# Mutating a nanobody against a BolA family transcriptional regulator

The target was a BolA family transcriptional regulator from a Gammaproteobacteria bacterium.

Target sequence: MDNNQIQELIRSYLDDVSDLSISGQDCNFSIKIVSKDFINMSTIDRHKVIMKLFTDLLQSGELHAISLDLKAPSEV

Starting nanobody, numbered sequentially along the chain: QVQLQESGGGLVQAGGSLRLSCAASGRTSIISEMGWYRQAPGKERELVATIKVTGRPKYADSVRGRFTIARDNAKNTVYLQMNSLNPEDTAVYYCNAIDIDVIDLRTDDYWGQGTQVTVSS

This is the structural model for those sequences.
Amino acid sequence: MDNNQIQELIRSYLDDVSDLSISGQDCNFSIKIVSKDFINMSTIDRHKVIMKLFTDLLQSGELHAISLDLKAPSEV
Amino acid sequence: QVQLQESGGGLVQAGGSLRLSCAASGRTSIISEMGWYRQAPGKERELVATIKVTGRPKYADSVRGRFTIARDNAKNTVYLQMNSLNPEDTAVYYCNAIDIDVIDLRTDDYWGQGTQVTVSS
């Protein structure tokens, strides 16, 4: 799975993405997302929602590890 | 393969309220968005309200303040609370769900069969 594929998944899943940064390779990625969808969400709830997108990919082995940094626009 | 089952439609007098429900069933999937569209006779299907898995709603201007959409992610069920109904709200209301196939990197739209809402004056 590559950077462009991960970006497409995230943008299909969320309504409003103002910033999206992906680093890493070899199925190990660090992902920063800035989205209005996170407004009024706790950090734990943000992680639960986003990790749902990747759970099946981690279980299948298409991804090995994901690190998430999830912020509302006002938090940057 | 996602199946959508709507309920809650019917006949109501102007000023009344109805609550629509739509449950998604079938193959386990990631349903990123659920919502309601409506189609009156002789008109095109139009958006009423949608809600993302994050709980973020969107409303058509014509229903803002009168209708409330809510979603129960554990049950894959979306609800539409319709208050202050008027005859112009008369239509067939269709449930919609957007499913993400993370393996094939595609999205699929699913539609219910529709439920009739009739508002008499």

All structures and binding changes described here were predicted by computation, not observed in an experiment.

## Mutant 1: R56Y

With R56Y, the modelled complex seemed about as tightly bound as the starting one. Arg56, in the binder's CDR2, had formed salt bridges with target Asp15 and Asp37. Tyrosine lay against the same aspartates without pairing charges, while binder Thr54 gained a hydrogen bond to target Asp37. That bond may have compensated, or the salt bridges may have been worth little, as is common near solvent. The starting design remained the current lead.

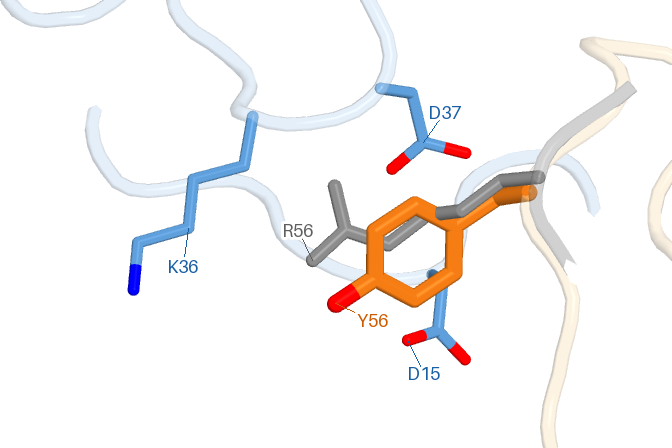
R56Y beside target Asp15, Lys36 and Asp37, with the old side chain in gray, the new one in orange and target residues in blue. Dashes in these pictures mark polar contacts in a single prediction; only those that persist from model to model count as bonds in the text.

## Mutant 2: S32A and K52Q

Swapping in S32A and K52Q was predicted to leave the nanobody a weaker binder. Binder Ser32 in CDR1 had rested against target Tyr13, and binder Lys52 in CDR2 against target Asp15. The mutant could not be placed reliably on the target, so its contacts were unknown. Losing a hydroxyl or a positive charge near an aspartate could have hurt, but the effects could not be separated. Neither mutation was kept.

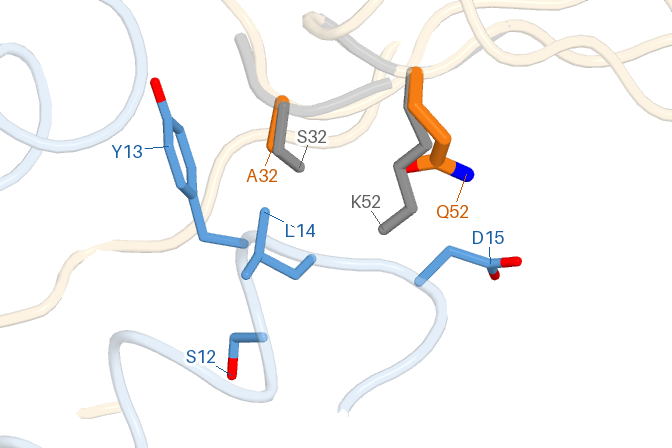
S32A and K52Q overlaid on the earlier design's pose, with target Ser12, Tyr13, Leu14 and Asp15.

## Mutant 3: I103F

Introduced into CDR3, I103F gave a greatly improved predicted affinity. Binder Ile103 had only grazed target Leu57, whereas phenylalanine settled against target Asp56, Leu57, Ser60 and Glu62. Binder Leu105 also picked up a contact with target Glu8.

The likely explanation was reach. A phenyl ring is longer and broader than isoleucine, so it could cover the hydrophobic leucine along with the carbon portions of the polar residues around it. This mutant became the current lead.

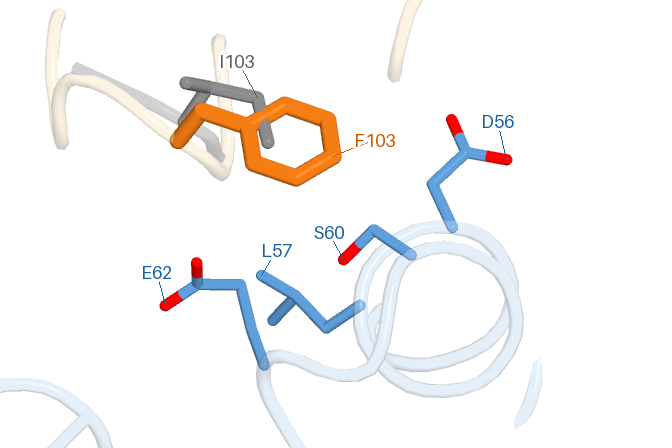
I103F with target Asp56, Leu57, Ser60 and Glu62.

## Mutant 4: K52R

Once K52R was introduced, the nanobody became a tighter binder in the model. Binder Lys52 had simply leaned on target Asp15. Arginine kept that contact, added one with target Leu14, and hydrogen bonded to the backbone of target Ser12, Tyr13 and Leu14.

Both side chains are positive, so the gain probably came from geometry. Arginine's flat guanidinium group spreads its hydrogen bond donors widely, which suits the backbone carbonyls left available where a helix ends. K52R joined I103F in the current lead.

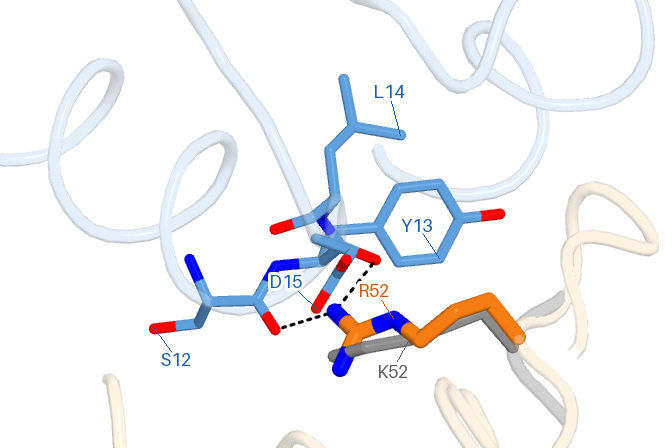
K52R with target Ser12, Tyr13, Leu14 and Asp15.

## Mutant 5: V53I

With V53I in CDR2, the predicted complex looked about as tightly bound as the current lead. Isoleucine kept valine's contact with target Tyr13 and extended to target Val49. Next door, binder Thr54 traded target Met41 for Val49. The extra carbon apparently fitted but added little on its own, and the mutation was set aside.

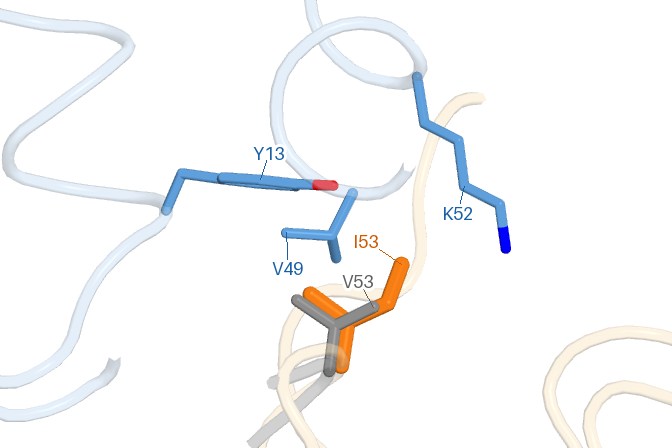
V53I with target Tyr13, Val49 and Lys52.

## Mutant 6: S29Y

Swapping in S29Y left the nanobody an equally good binder, according to the prediction. Neither serine nor tyrosine at this CDR1 position made lasting contact with the target, so the added ring presumably had nothing to bury itself against. The current lead kept Ser29.

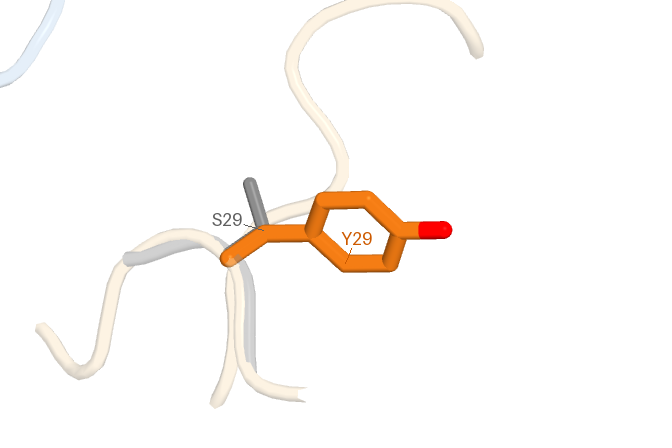
S29Y, with no target residue near enough to be drawn.

## Mutant 7: R56N

Introduced into the binder, R56N gave a computed affinity that was essentially conserved. In the current lead, Arg56 paired with target Asp15 and Asp37 and also lay against target Lys36. The shorter, neutral asparagine merely brushed Asp37. Giving up so much at no clear cost suggested that these salt bridges contributed little overall. The current lead was unchanged.

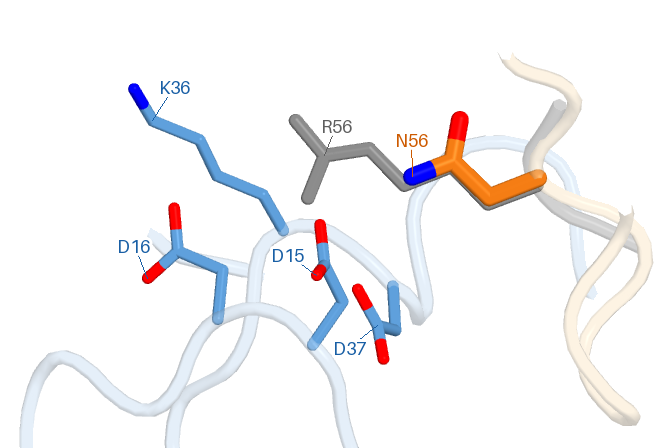
R56N with target Asp15, Asp16, Lys36 and Asp37.

## Mutant 8: V53I and L105I

Once V53I and L105I were introduced together, the nanobody was predicted to bind more tightly. Binder Ile53 reached target Val49 and Lys52 as well as Tyr13, and binder Thr54 again moved from target Met41 to Val49. In CDR3, Leu105 had touched target Gln5 and Leu9 in the current lead, and Ile105 added Glu8 on the same helix.

V53I alone had been neutral in this background, so L105I appeared necessary for the gain, either by itself or in cooperation with V53I. Branching closer to the backbone may have matched the helix surface better. Both mutations entered the current lead.

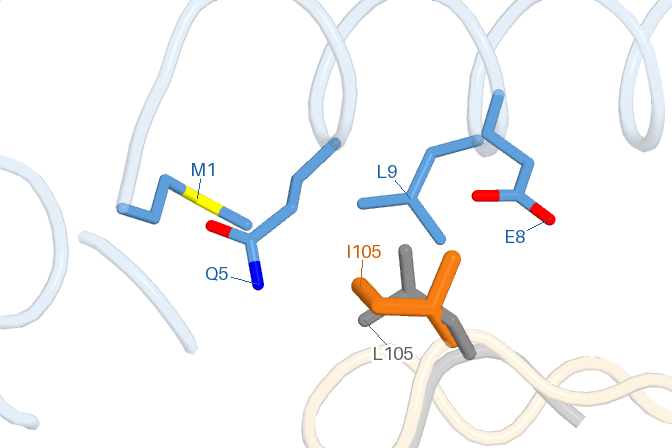
L105I with target Met1, Gln5, Glu8 and Leu9.

## Mutant 9: S32P and R56Y

With S32P and R56Y, the modelled complex seemed more loosely bound. Binder Pro32 still met target Tyr13, while Tyr56 retained only a contact with target Asp15, without the salt bridges. Binder Ile53 lost target Val49 and Lys52, binder Thr54 slipped from Val49 back to Met41, and binder Glu33 came near the similarly charged target Asp15.

Position 56 had already tolerated substitution, which made proline the likelier cause, perhaps through its constraint on the backbone. The pair was dropped.

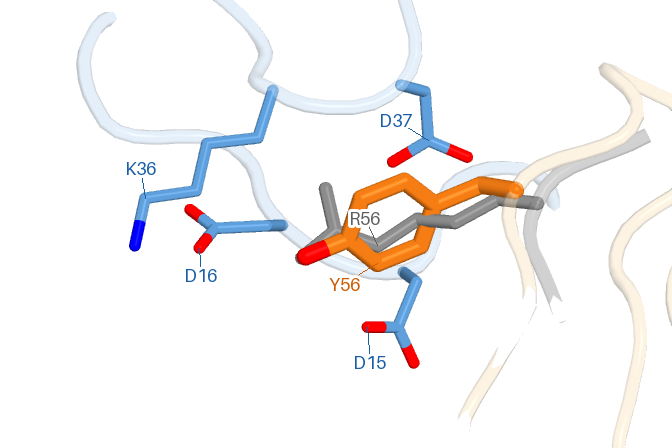
R56Y with target Asp15, Asp16, Lys36 and Asp37.

## Mutant 10: T54N and I100L

Swapping in T54N and I100L was predicted to make the nanobody a far weaker binder. Binder Thr54 had hydrogen bonded to target Asp37 and touched target Val49. Asparagine stayed beside Asp37 but did neither. Binder Arg56 also lost its close packing with Asp37, and binder Lys58 lost its salt bridge to target Asp15.

In CDR3, Leu100 kept isoleucine's contacts with target Ser12 and Tyr13 and added Leu9. The losses therefore clustered in CDR2, implicating T54N without isolating it. Neither mutation was carried forward.

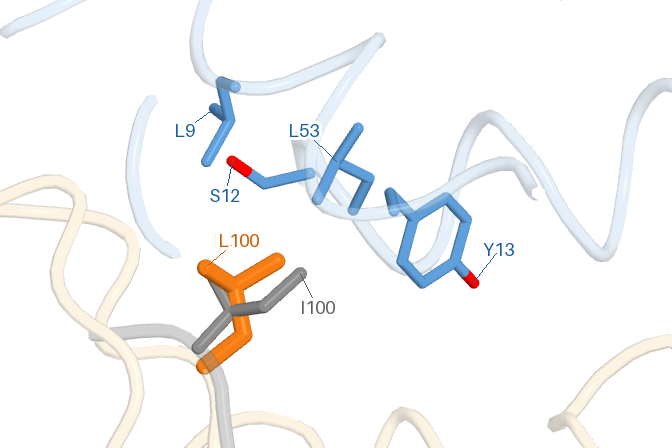
I100L with target Leu9, Ser12, Tyr13 and Leu53.

## Mutant 11: I30K and K58S

Introduced together, I30K and K58S severely compromised the predicted affinity. Ile30 in CDR1 had nestled against target Tyr13 and Leu53, and Lys58 in CDR2 had paired with target Asp15. No trustworthy binding arrangement emerged for the mutant. Putting a charge on a hydrophobic patch and removing a salt bridge were both plausible causes, and the current lead stood.

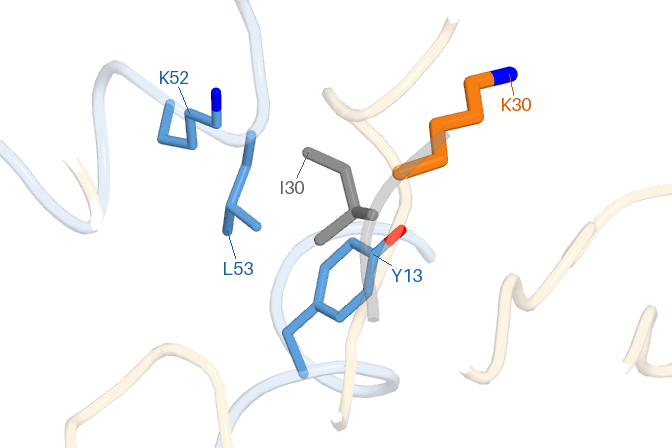
I30K with target Tyr13, Lys52 and Leu53.

## Mutant 12: R56Y

Once R56Y alone was introduced into the current lead, predicted binding became neither tighter nor weaker. Tyrosine gave up the salt bridges and only skimmed target Asp15, Lys36 and Asp37. Binder Glu33 again approached target Asp15, this time without evident penalty. The loss in mutant 9 thus pointed to S32P, alone or in combination with the tyrosine. Arg56 stayed.

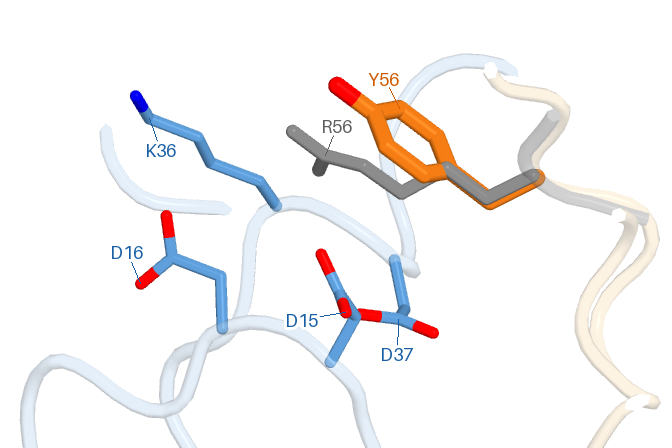
R56Y alongside target Asp15, Asp16, Lys36 and Asp37.

## Mutant 13: I98Q

With I98Q, the complex seemed just as tightly bound in the model. This CDR3 position had no persistent target contact as either isoleucine or glutamine, which probably explained its indifference to polarity. Binder Glu33 drew near target Asp15 here too. The mutation was not adopted.

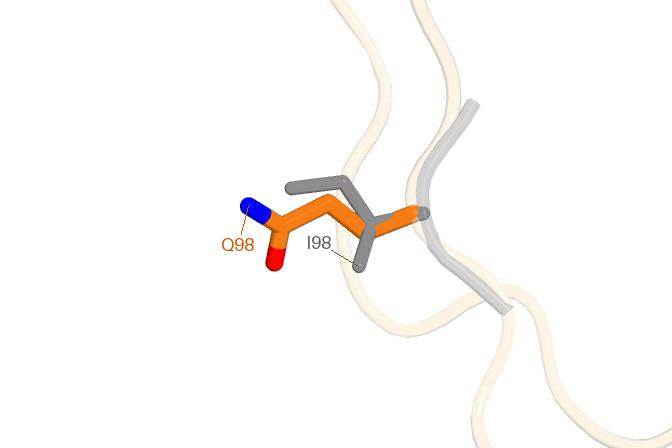
I98Q, with no target residue close enough to appear.

## Mutant 14: I100L and T107V

Swapping I100L and T107V into CDR3 left a nanobody expected to bind about equally well. Leu100 again added target Leu9 to its contacts with Ser12 and Tyr13, while Val107, like threonine before it, hardly reached target Ser12. Binder Glu33 once more sat near target Asp15.

The tolerance of I100L here strengthened the case against T54N in mutant 10, although neither was tested singly. The current lead did not change.

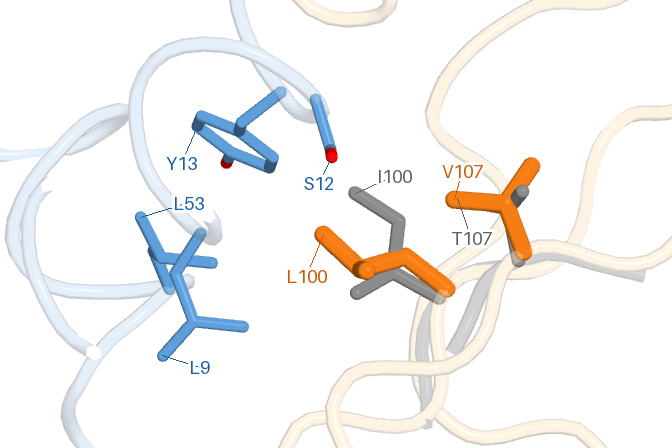
I100L and T107V with target Leu9, Ser12, Tyr13 and Leu53.

## Mutant 15: I30F

Introduced into CDR1, I30F gave a much poorer computed affinity. Phenylalanine kept contact with target Leu53 but exchanged target Tyr13 for Asp56. The disturbance spread to CDR2, where binder Ile53 and Thr54 both lost target Val49, and Thr54 gave up its hydrogen bond to target Asp37 and met Met41.

The ring was probably too bulky for this site and displaced the neighbouring loop. The same substitution had helped at position 103, where there was apparently room to fill. Ile30 was retained.

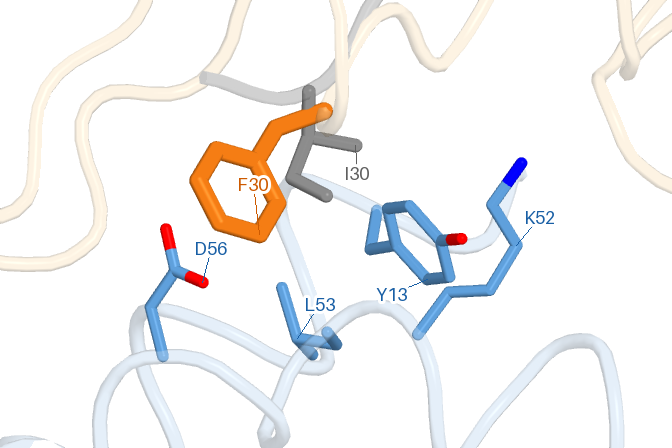
I30F with target Tyr13, Lys52, Leu53 and Asp56.

## Mutant 16: R52F and F103T

Once R52F and F103T were introduced, the nanobody became a far weaker binder in the prediction. Phe52 still touched target Leu14 and Asp15 but could not supply arginine's hydrogen bonds to the target backbone. The small Thr103 held none of the ring's contacts with target Asp56, Leu57, Ser60 and Glu62. Binder Arg56 gained some packing against target Asp15. Both mutations removed features tied to earlier gains, though their shares of the loss were unknown, and both were discarded.

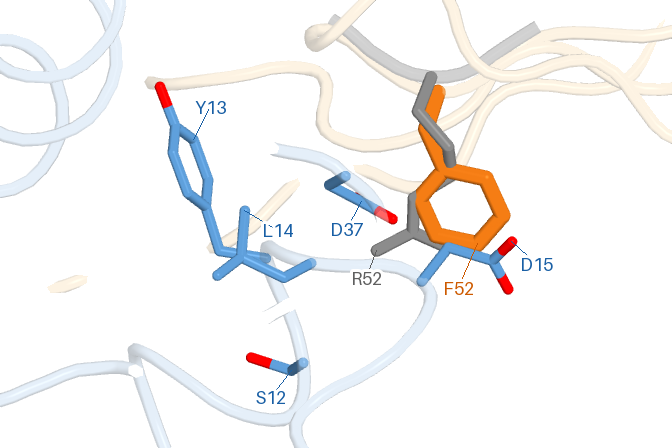
R52F with target Ser12, Tyr13, Leu14, Asp15 and Asp37.

## The final design and what the target favored

The best design was mutant 8, carrying K52R, V53I, I103F and L105I. It was predicted to bind far better than the start, with moderate confidence in the modelled interface.

Final sequence: QVQLQESGGGLVQAGGSLRLSCAASGRTSIISEMGWYRQAPGKERELVATIRITGRPKYADSVRGRFTIARDNAKNTVYLQMNSLNPEDTAVYYCNAIDIDVFDIRTDDYWGQGTQVTVSS

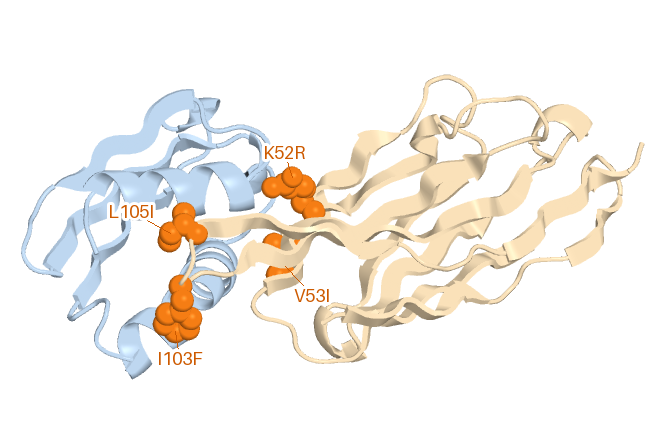
The whole final complex, with the target in pale blue, the binder in pale orange and side chains that differ from the start as orange spheres.

The predictions most clearly favored an aromatic ring at binder position 103, covering target Leu57 and its neighbours, and arginine at 52, hydrogen bonding to the target backbone from Ser12 to Leu14. They also favored medium-sized aliphatic side chains: binder Ile30, Ile53 and isoleucine or leucine at 100 around target Tyr13, with Ile105 and the unmutated Val102 against target Leu9. The benefit of Ile53 and Ile105 was seen only as a pair. Binder Ser32, Thr54 and Lys58 looked worth keeping, though that evidence came from double mutants.

Binder positions 29, 56, 98 and 107 tolerated the substitutions tried without a predicted gain, even where salt bridges were lost. The clearest thing to avoid was a bulky ring at 30. Less directly, the predictions argued against a charge at 30, proline at 32, asparagine at 54, an uncharged residue at 52 and a small side chain at 103.